Designing a minibinder against a Microvirga cold-shock protein

The surface to be covered on this cold-shock protein from Microvirga is a patch of beta strands and their adjoining loops. It offers valines, a leucine and a glycine to pack against, among polar and charged side chains. The binder is a helical miniprotein of 94 residues.

Target sequence: MTQKFQVGQTVLPAHSRGANPGTYVIVQVLPETSHERQYRIKSLSSASEGVVGETQIKARETEPSLR

Starting binder sequence: SLRREIKAEKAKIKKAADKMISVIKRVIKKRDFSKRNVKLIENLAIEISDRVMSARARLKDHPDLKELKNEIMAINARATRVLVKHLDALAAHQ

Computed backbone of the complex, before any changes:
Amino acid sequence: MTQKFQVGQTVLPAHSRGANPGTYVIVQVLPETSHERQYRIKSLSSASEGVVGETQIKARETEPSLR
Amino acid sequence: SLRREIKAEKAKIKKAADKMISVIKRVIKKRDFSKRNVKLIENLAIEISDRVMSARARLKDHPDLKELKNEIMAINARATRVLVKHLDALAAHQ
């Protein structure tokens, strides 16, 4: 299966509805489970870390300047 | 040309990566874990990630530029290794 995210990439929670969802860094690509590839992520601003599936995170929205 | 544009992006990625590595090492050495310094590191990590992903996407259909893609990914890997090595220490002081 194709790896969607890479180590070092910053990501956001896909389902977060909070005003400040936090930014995480992919620190490890984990073996694929029966459902999807998993990643270890860590927060840049807290000691929080966890293992998430590929569908539980999303890339940051990046909009090129139109100027 | 695309090659020229990607070389310019590589230079921007390298500049941001070198700065992030320098700031991380300075913060760790001097124990200067201010929110300002950690936010600077965070913003640099975000910039690197955004530029690398953008460059990778632009190069998807251009195997003739694979060497440039590999160079960009190597810069990213180096910077990421330094960030990950120190991430726990940086986060613990927030």

Two binder helices form the starting interface. Helix 2 runs from target Leu44 past Thr23 and Thr10 to Gln6, while helix 3 crosses target Val7, Gly8, Val25 and Val27 toward Lys42 and Leu44. All structures and outcomes here come from computation, and none has been measured in the laboratory. Each trial makes replacements in the baseline, the best design so far, and is compared with it.

Trial 1. Val84Phe enlarges a helix 3 residue that rests against target Val27. Predicted binding is weaker, and the baseline stays. The variant has no reliable modelled position on the target, so crowding by the ring is only a possible explanation.

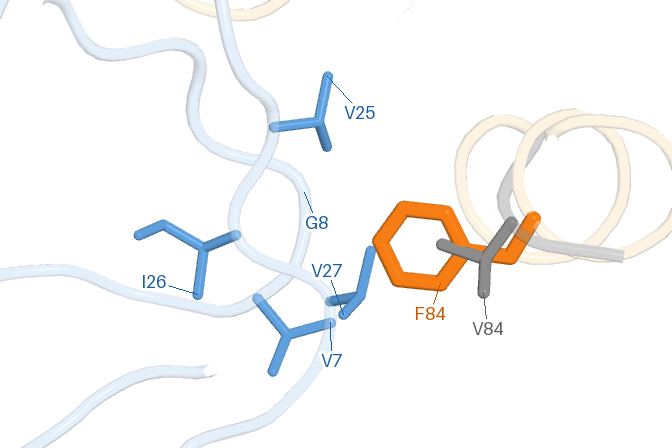
Val84Phe near target Val7, Val25 and Val27, with the old side chain in gray, the new one in orange and target residues in blue. In every panel, a dashed line is a polar contact in that particular model; the text follows the consensus of the predictions, so the two can differ.

Trial 2. Val84Met + Ala91Tyr changes two helix 3 residues, which touch target Val27 and Ser46 respectively. The variant is expected to be a weaker binder and is dropped. Its placement is uncertain, and although both replacements add bulk, neither can be blamed individually.

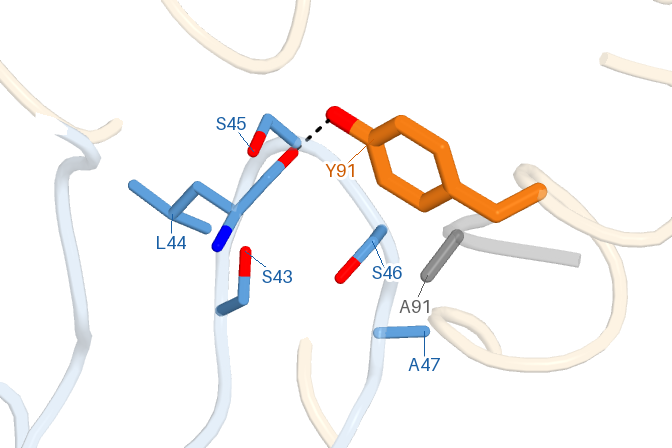
Ala91Tyr beside the target stretch from Ser43 to Ala47.

Trial 3. Asp50His replaces a helix 2 aspartate that only grazes target Arg60 and Thr62. Predicted affinity is higher, and His50 joins the baseline. The histidine packs against target Thr62, while binder Ile46 also reaches Thr62 and binder Glu42 settles against target Thr23. A close approach of like charges, between binder Asp88 and target Glu49, disappears. The ring probably gives this target loop more packing surface than the short carboxylate does.

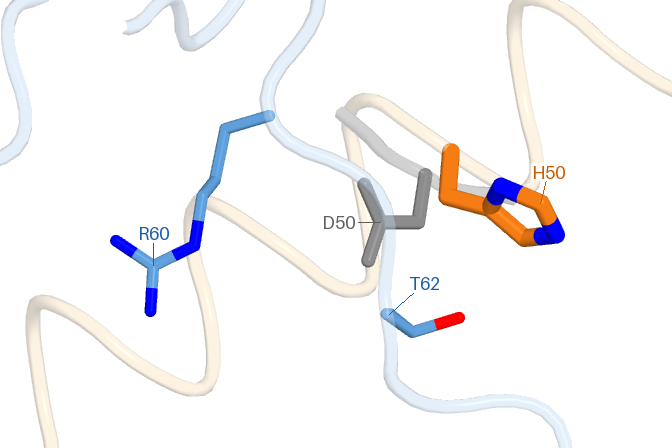
Asp50His with target Arg60 and Thr62.

Trial 4. Val84Phe, now alongside His50, again replaces the valine touching target Val27. Predicted binding is weaker, so valine stays. The ring reaches target Val7, Val25 and Val27, but binder Thr80 loses its own contact with Val7. The larger residue may gain its partners at a neighbor's expense.

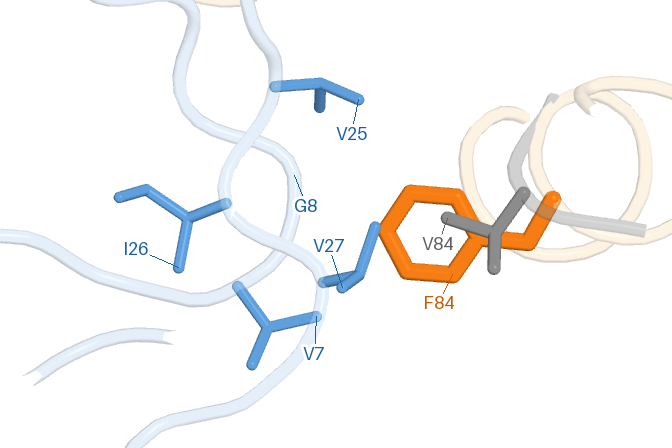
Val84Phe with target Val7, Gly8 and Val25 through Val27.

Trial 5. Val52Gly + Met53Gln alters helix 2, where Val52 just brushes target Gln6 and Met53 lies against target Gln6 and Gln9. This design is expected to be a stronger binder, and both replacements are carried forward. Gly52 makes no lasting contact, and Gln53 keeps only Gln9. Elsewhere, binder His50 gains target Glu61 and binder Leu87 gains target Val25. The local contacts do not explain the improvement, and glycine usually destabilizes a helix. A small adjustment in how the binder sits is possible, but neither replacement can be credited alone.

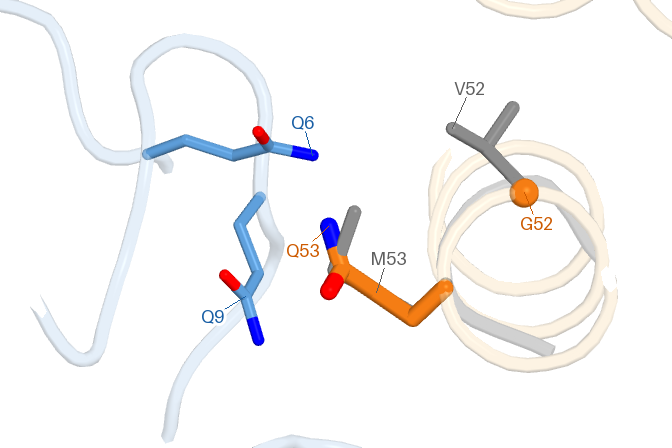
Val52Gly + Met53Gln beside target Gln6 and Gln9.

Trial 6. Val84Phe is applied to this new baseline, whose valine still meets target Val27. Predicted affinity is about the same, and the replacement is not kept. The ring again touches target Val7, Val25 and Val27. Binder Ser49 gains a hydrogen bond to target Thr10, and binder Leu83 moves from target Val25 to Leu44. Meanwhile, binder Arg56 loses its hydrogen bond to target Gln6, and binder Thr80 leaves Val7. Gains and losses may roughly cancel here.

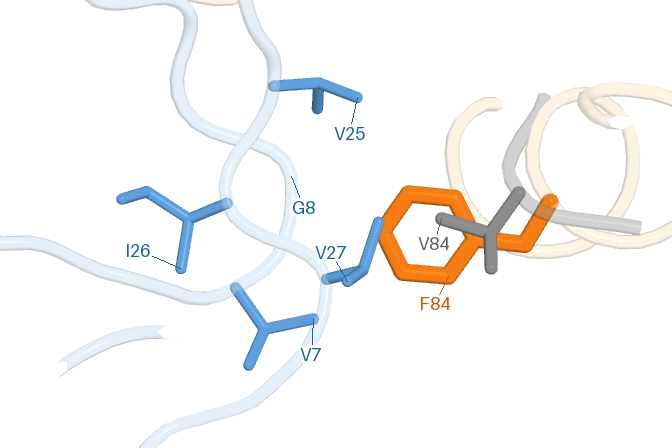
Val84Phe shown with target Val7, Val25, Ile26 and Val27.

Trial 7. Glu47Asp + Val84Tyr shortens a glutamate that scarcely reaches target Thr62 and replaces the valine on target Val27. Predicted binding is much weaker, and the pair is discarded. No dependable bound arrangement emerges. Since this baseline tolerates Phe84, the tyrosine hydroxyl may be hard to accommodate, but aspartate, a poorer helix former than glutamate, could also be responsible.

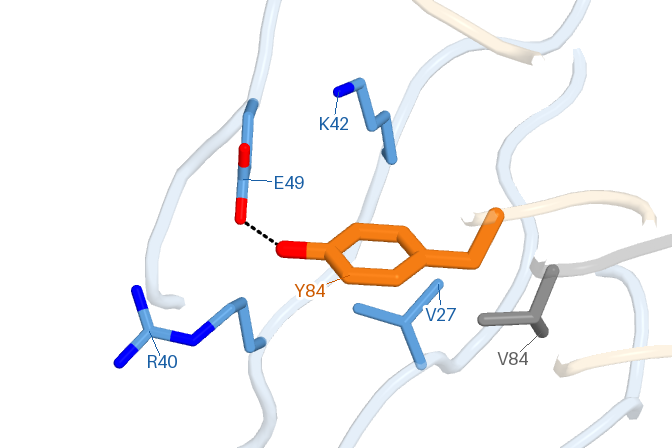
Val84Tyr with target Val27, Arg40, Lys42 and Glu49.

Trial 8. His50Leu + Gln94Met replaces the histidine lying against target Glu61 and Thr62 and the terminal glutamine touching target Ser45. Predicted affinity is far lower, and the baseline stands. The complex cannot be modelled with confidence. Both replacements put nonpolar side chains beside polar target residues, a plausible mismatch at either site.

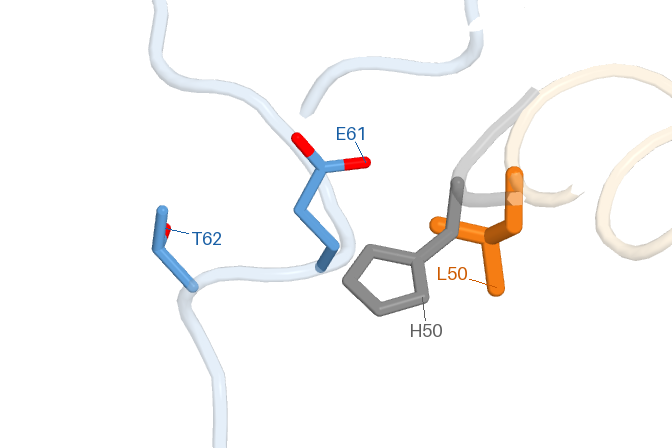
His50Leu beside target Glu61 and Thr62.

Trial 9. Ser49Glu + Arg56Val changes two helix 2 residues. Ser49 sits against target Thr10 and hydrogen bonds to its backbone, while Arg56 hydrogen bonds to target Gln6. The variant is expected to be a much weaker binder and is set aside. With no trustworthy structure, the cause is conjecture: glutamate may be too long for the serine's place, and a valine side chain cannot form a hydrogen bond.

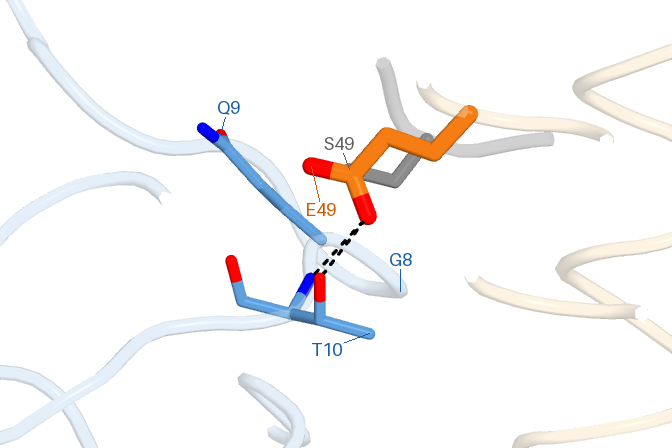
Ser49Glu with target Gly8, Gln9 and Thr10.

Trial 10. Ile46Trp replaces a helix 2 residue nestled among target Thr10, Thr23, Arg60 and Thr62. Predicted binding is weaker, so isoleucine remains. Tryptophan lies along target Arg60 through Pro64 and hydrogen bonds to the Arg60 backbone, but it leaves Thr10 and Thr23. Binder Ser49 also loses its packing and backbone hydrogen bond at Thr10. Contacts toward the target's tail seem a poor exchange for the hold on that strand.

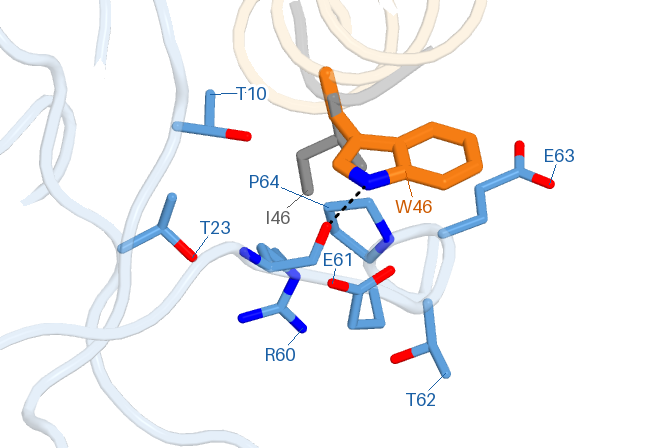
Ile46Trp with target Thr10, Thr23 and Arg60 through Pro64.

Trial 11. Thr80Ile changes a helix 3 residue that touches target Val7 and Gly8. Predicted affinity is lower, and threonine is retained. Isoleucine keeps only Gly8. Binder Leu83 trades target Val25 for Leu44, and binder Lys39 comes near the similarly charged target Arg60. The added bulk may nudge the helices into a less favorable fit.

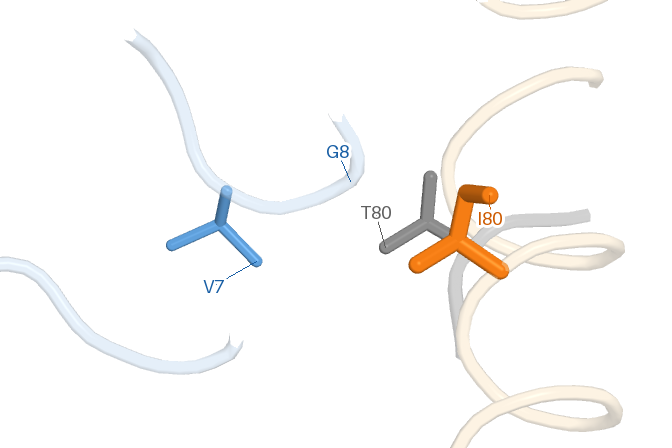
Thr80Ile beside target Val7 and Gly8.

Trial 12. Gln53Met + Val84Leu replaces residues that contact target Gln9 and Val27 respectively. Predicted binding is essentially unchanged, and neither replacement is adopted. Each new side chain keeps the same partner, while binder Leu87 loses target Val25. The extra hydrophobic surface apparently finds little more to cover.

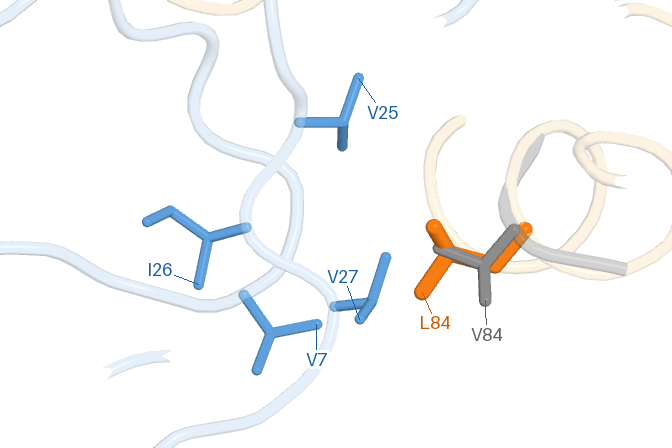
Val84Leu with target Val7, Val25, Ile26 and Val27.

Trial 13. Leu87Tyr replaces a helix 3 leucine resting on target Val25 and Leu44. The design is expected to be a stronger binder and becomes the baseline. Tyrosine lies against target Lys42, Ser43 and Leu44 and hydrogen bonds to the backbone of Ser43 and Ser48. The binder shifts: its Ile41 meets Leu44, its Ser49 adds a hydrogen bond to target Thr10, and its Glu42 leaves target Thr23 and Leu44 to hydrogen bond with Ser45. Tyrosine probably suits this site because it pairs a ring for packing with a hydroxyl for exposed backbone groups.

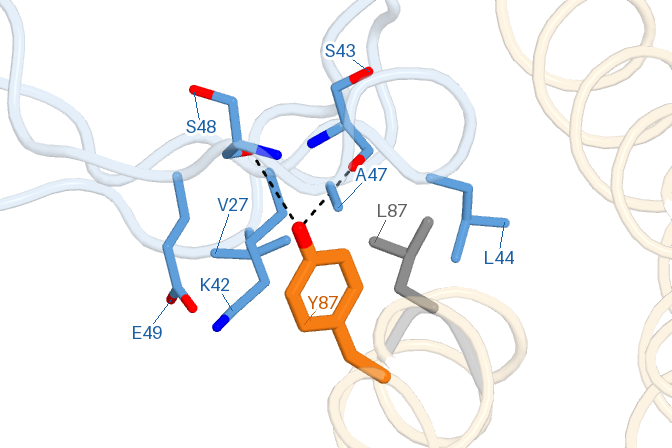
Leu87Tyr with target Lys42 through Leu44 and Ala47 through Glu49.

Trial 14. Gln53Met + Val84Phe changes the residues on target Gln9 and Val27, now with Tyr87 present. Predicted affinity is much lower, and the baseline is kept. The binder cannot be placed reliably. Phe84 might compete for space with Tyr87, one helical turn away, although this trial does not separate the two replacements.

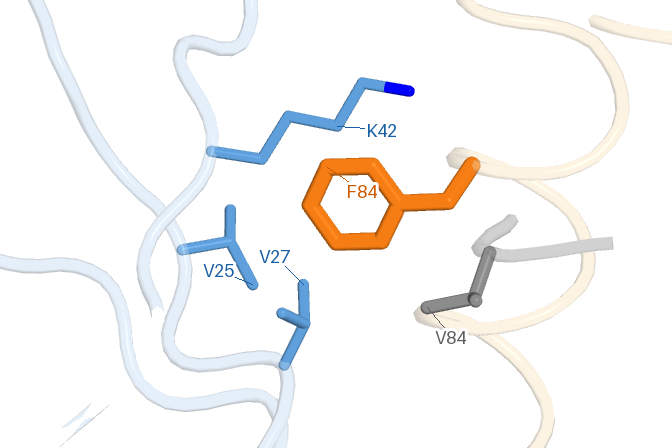
Val84Phe with target Val25, Val27 and Lys42.

Trial 15. Gln53Met + Asn76Leu replaces the glutamine on target Gln9 and a helix 3 asparagine on target Gly8. Predicted binding is stronger, and both enter the baseline. Met53 spans target Gln6 and Gln9, and Leu76 covers Gly8, which binder Thr80 gives up. Binder Met73, Val84 and Tyr87 gain target Gln6, Lys42 and Glu49 respectively. Nonpolar side chains may fit more snugly around Gln6 and Gly8, though the credit belongs to the pair. The contrast with trial 14 suggests that Phe84 is the liability there.

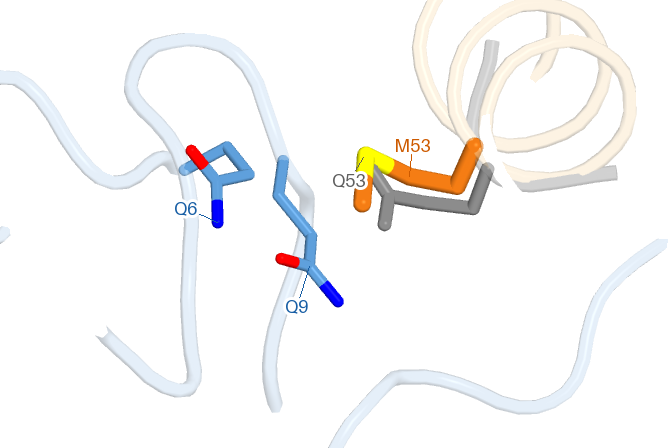
Gln53Met beside target Gln6 and Gln9.

Trial 16. Leu76Tyr + Tyr87Leu replaces the leucine on target Gly8 and the tyrosine that touches target Lys42 through Leu44 and Glu49 and bonds to the Ser43 and Ser48 backbone. The variant is expected to be a weaker binder and is not kept. Tyr76 stays on Gly8 and adds hydrogen bonds to the backbone of target Val7 and Gln9. Leu87 touches target Val25, Lys42 and Leu44, but the hydrogen bonds at this position are gone. Given trial 13, losing Tyr87 is the likely cost, while the effect of Tyr76 alone is unknown.

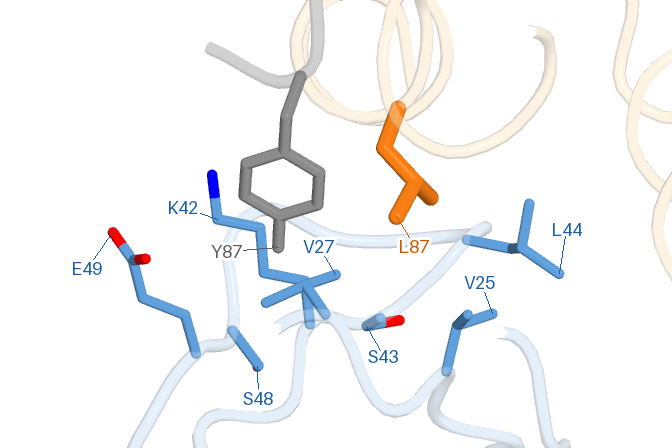
Tyr87Leu with target Val25, Lys42, Ser43, Leu44 and Ser48.

The best design is that of trial 15, whose predicted binding is much stronger than that of the starting design. It carries Asp50His + Val52Gly + Asn76Leu + Leu87Tyr, with position 53 back at its original methionine, and its interface is modelled with confidence.

Final binder sequence: SLRREIKAEKAKIKKAADKMISVIKRVIKKRDFSKRNVKLIENLAIEISHRGMSARARLKDHPDLKELKNEIMAILARATRVLVKHYDALAAHQ

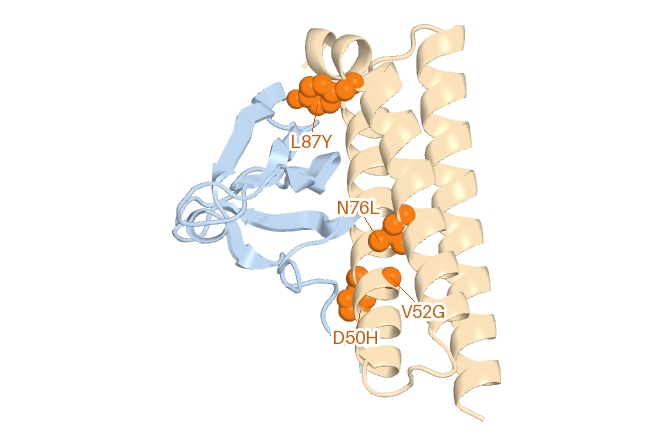
The whole final complex, with the target in pale blue, the binder in pale orange and the side chains that differ from the start as orange spheres.

On binder helix 2, the predictions favor isoleucine at 46 against target Thr23 and Arg60, a small serine at 49 to hydrogen bond with target Thr10, and histidine at 50 against target Thr62. Binder Met53 and Arg56 cover the region around target Gln6. The support for Ser49, Gly52, Met53 and Arg56 is less direct, since each position is changed only in a pair.

On helix 3, the predictions favor tyrosine at 87, which both packs and bonds to the backbone of target Ser43 and Ser48. They also favor leucine at 76 over target Gly8, at least together with Met53, and compact residues, Thr80 and Val84, facing the target's valines. They argue against isoleucine at 80, tryptophan at 46 and extra bulk at 84, which is neutral at best. Pairs of replacements that strip out the polar contacts of helix 2 are also best avoided. Overall, this surface appears to reward added contact that preserves the hold on target Thr10 and leaves its valine patch uncrowded.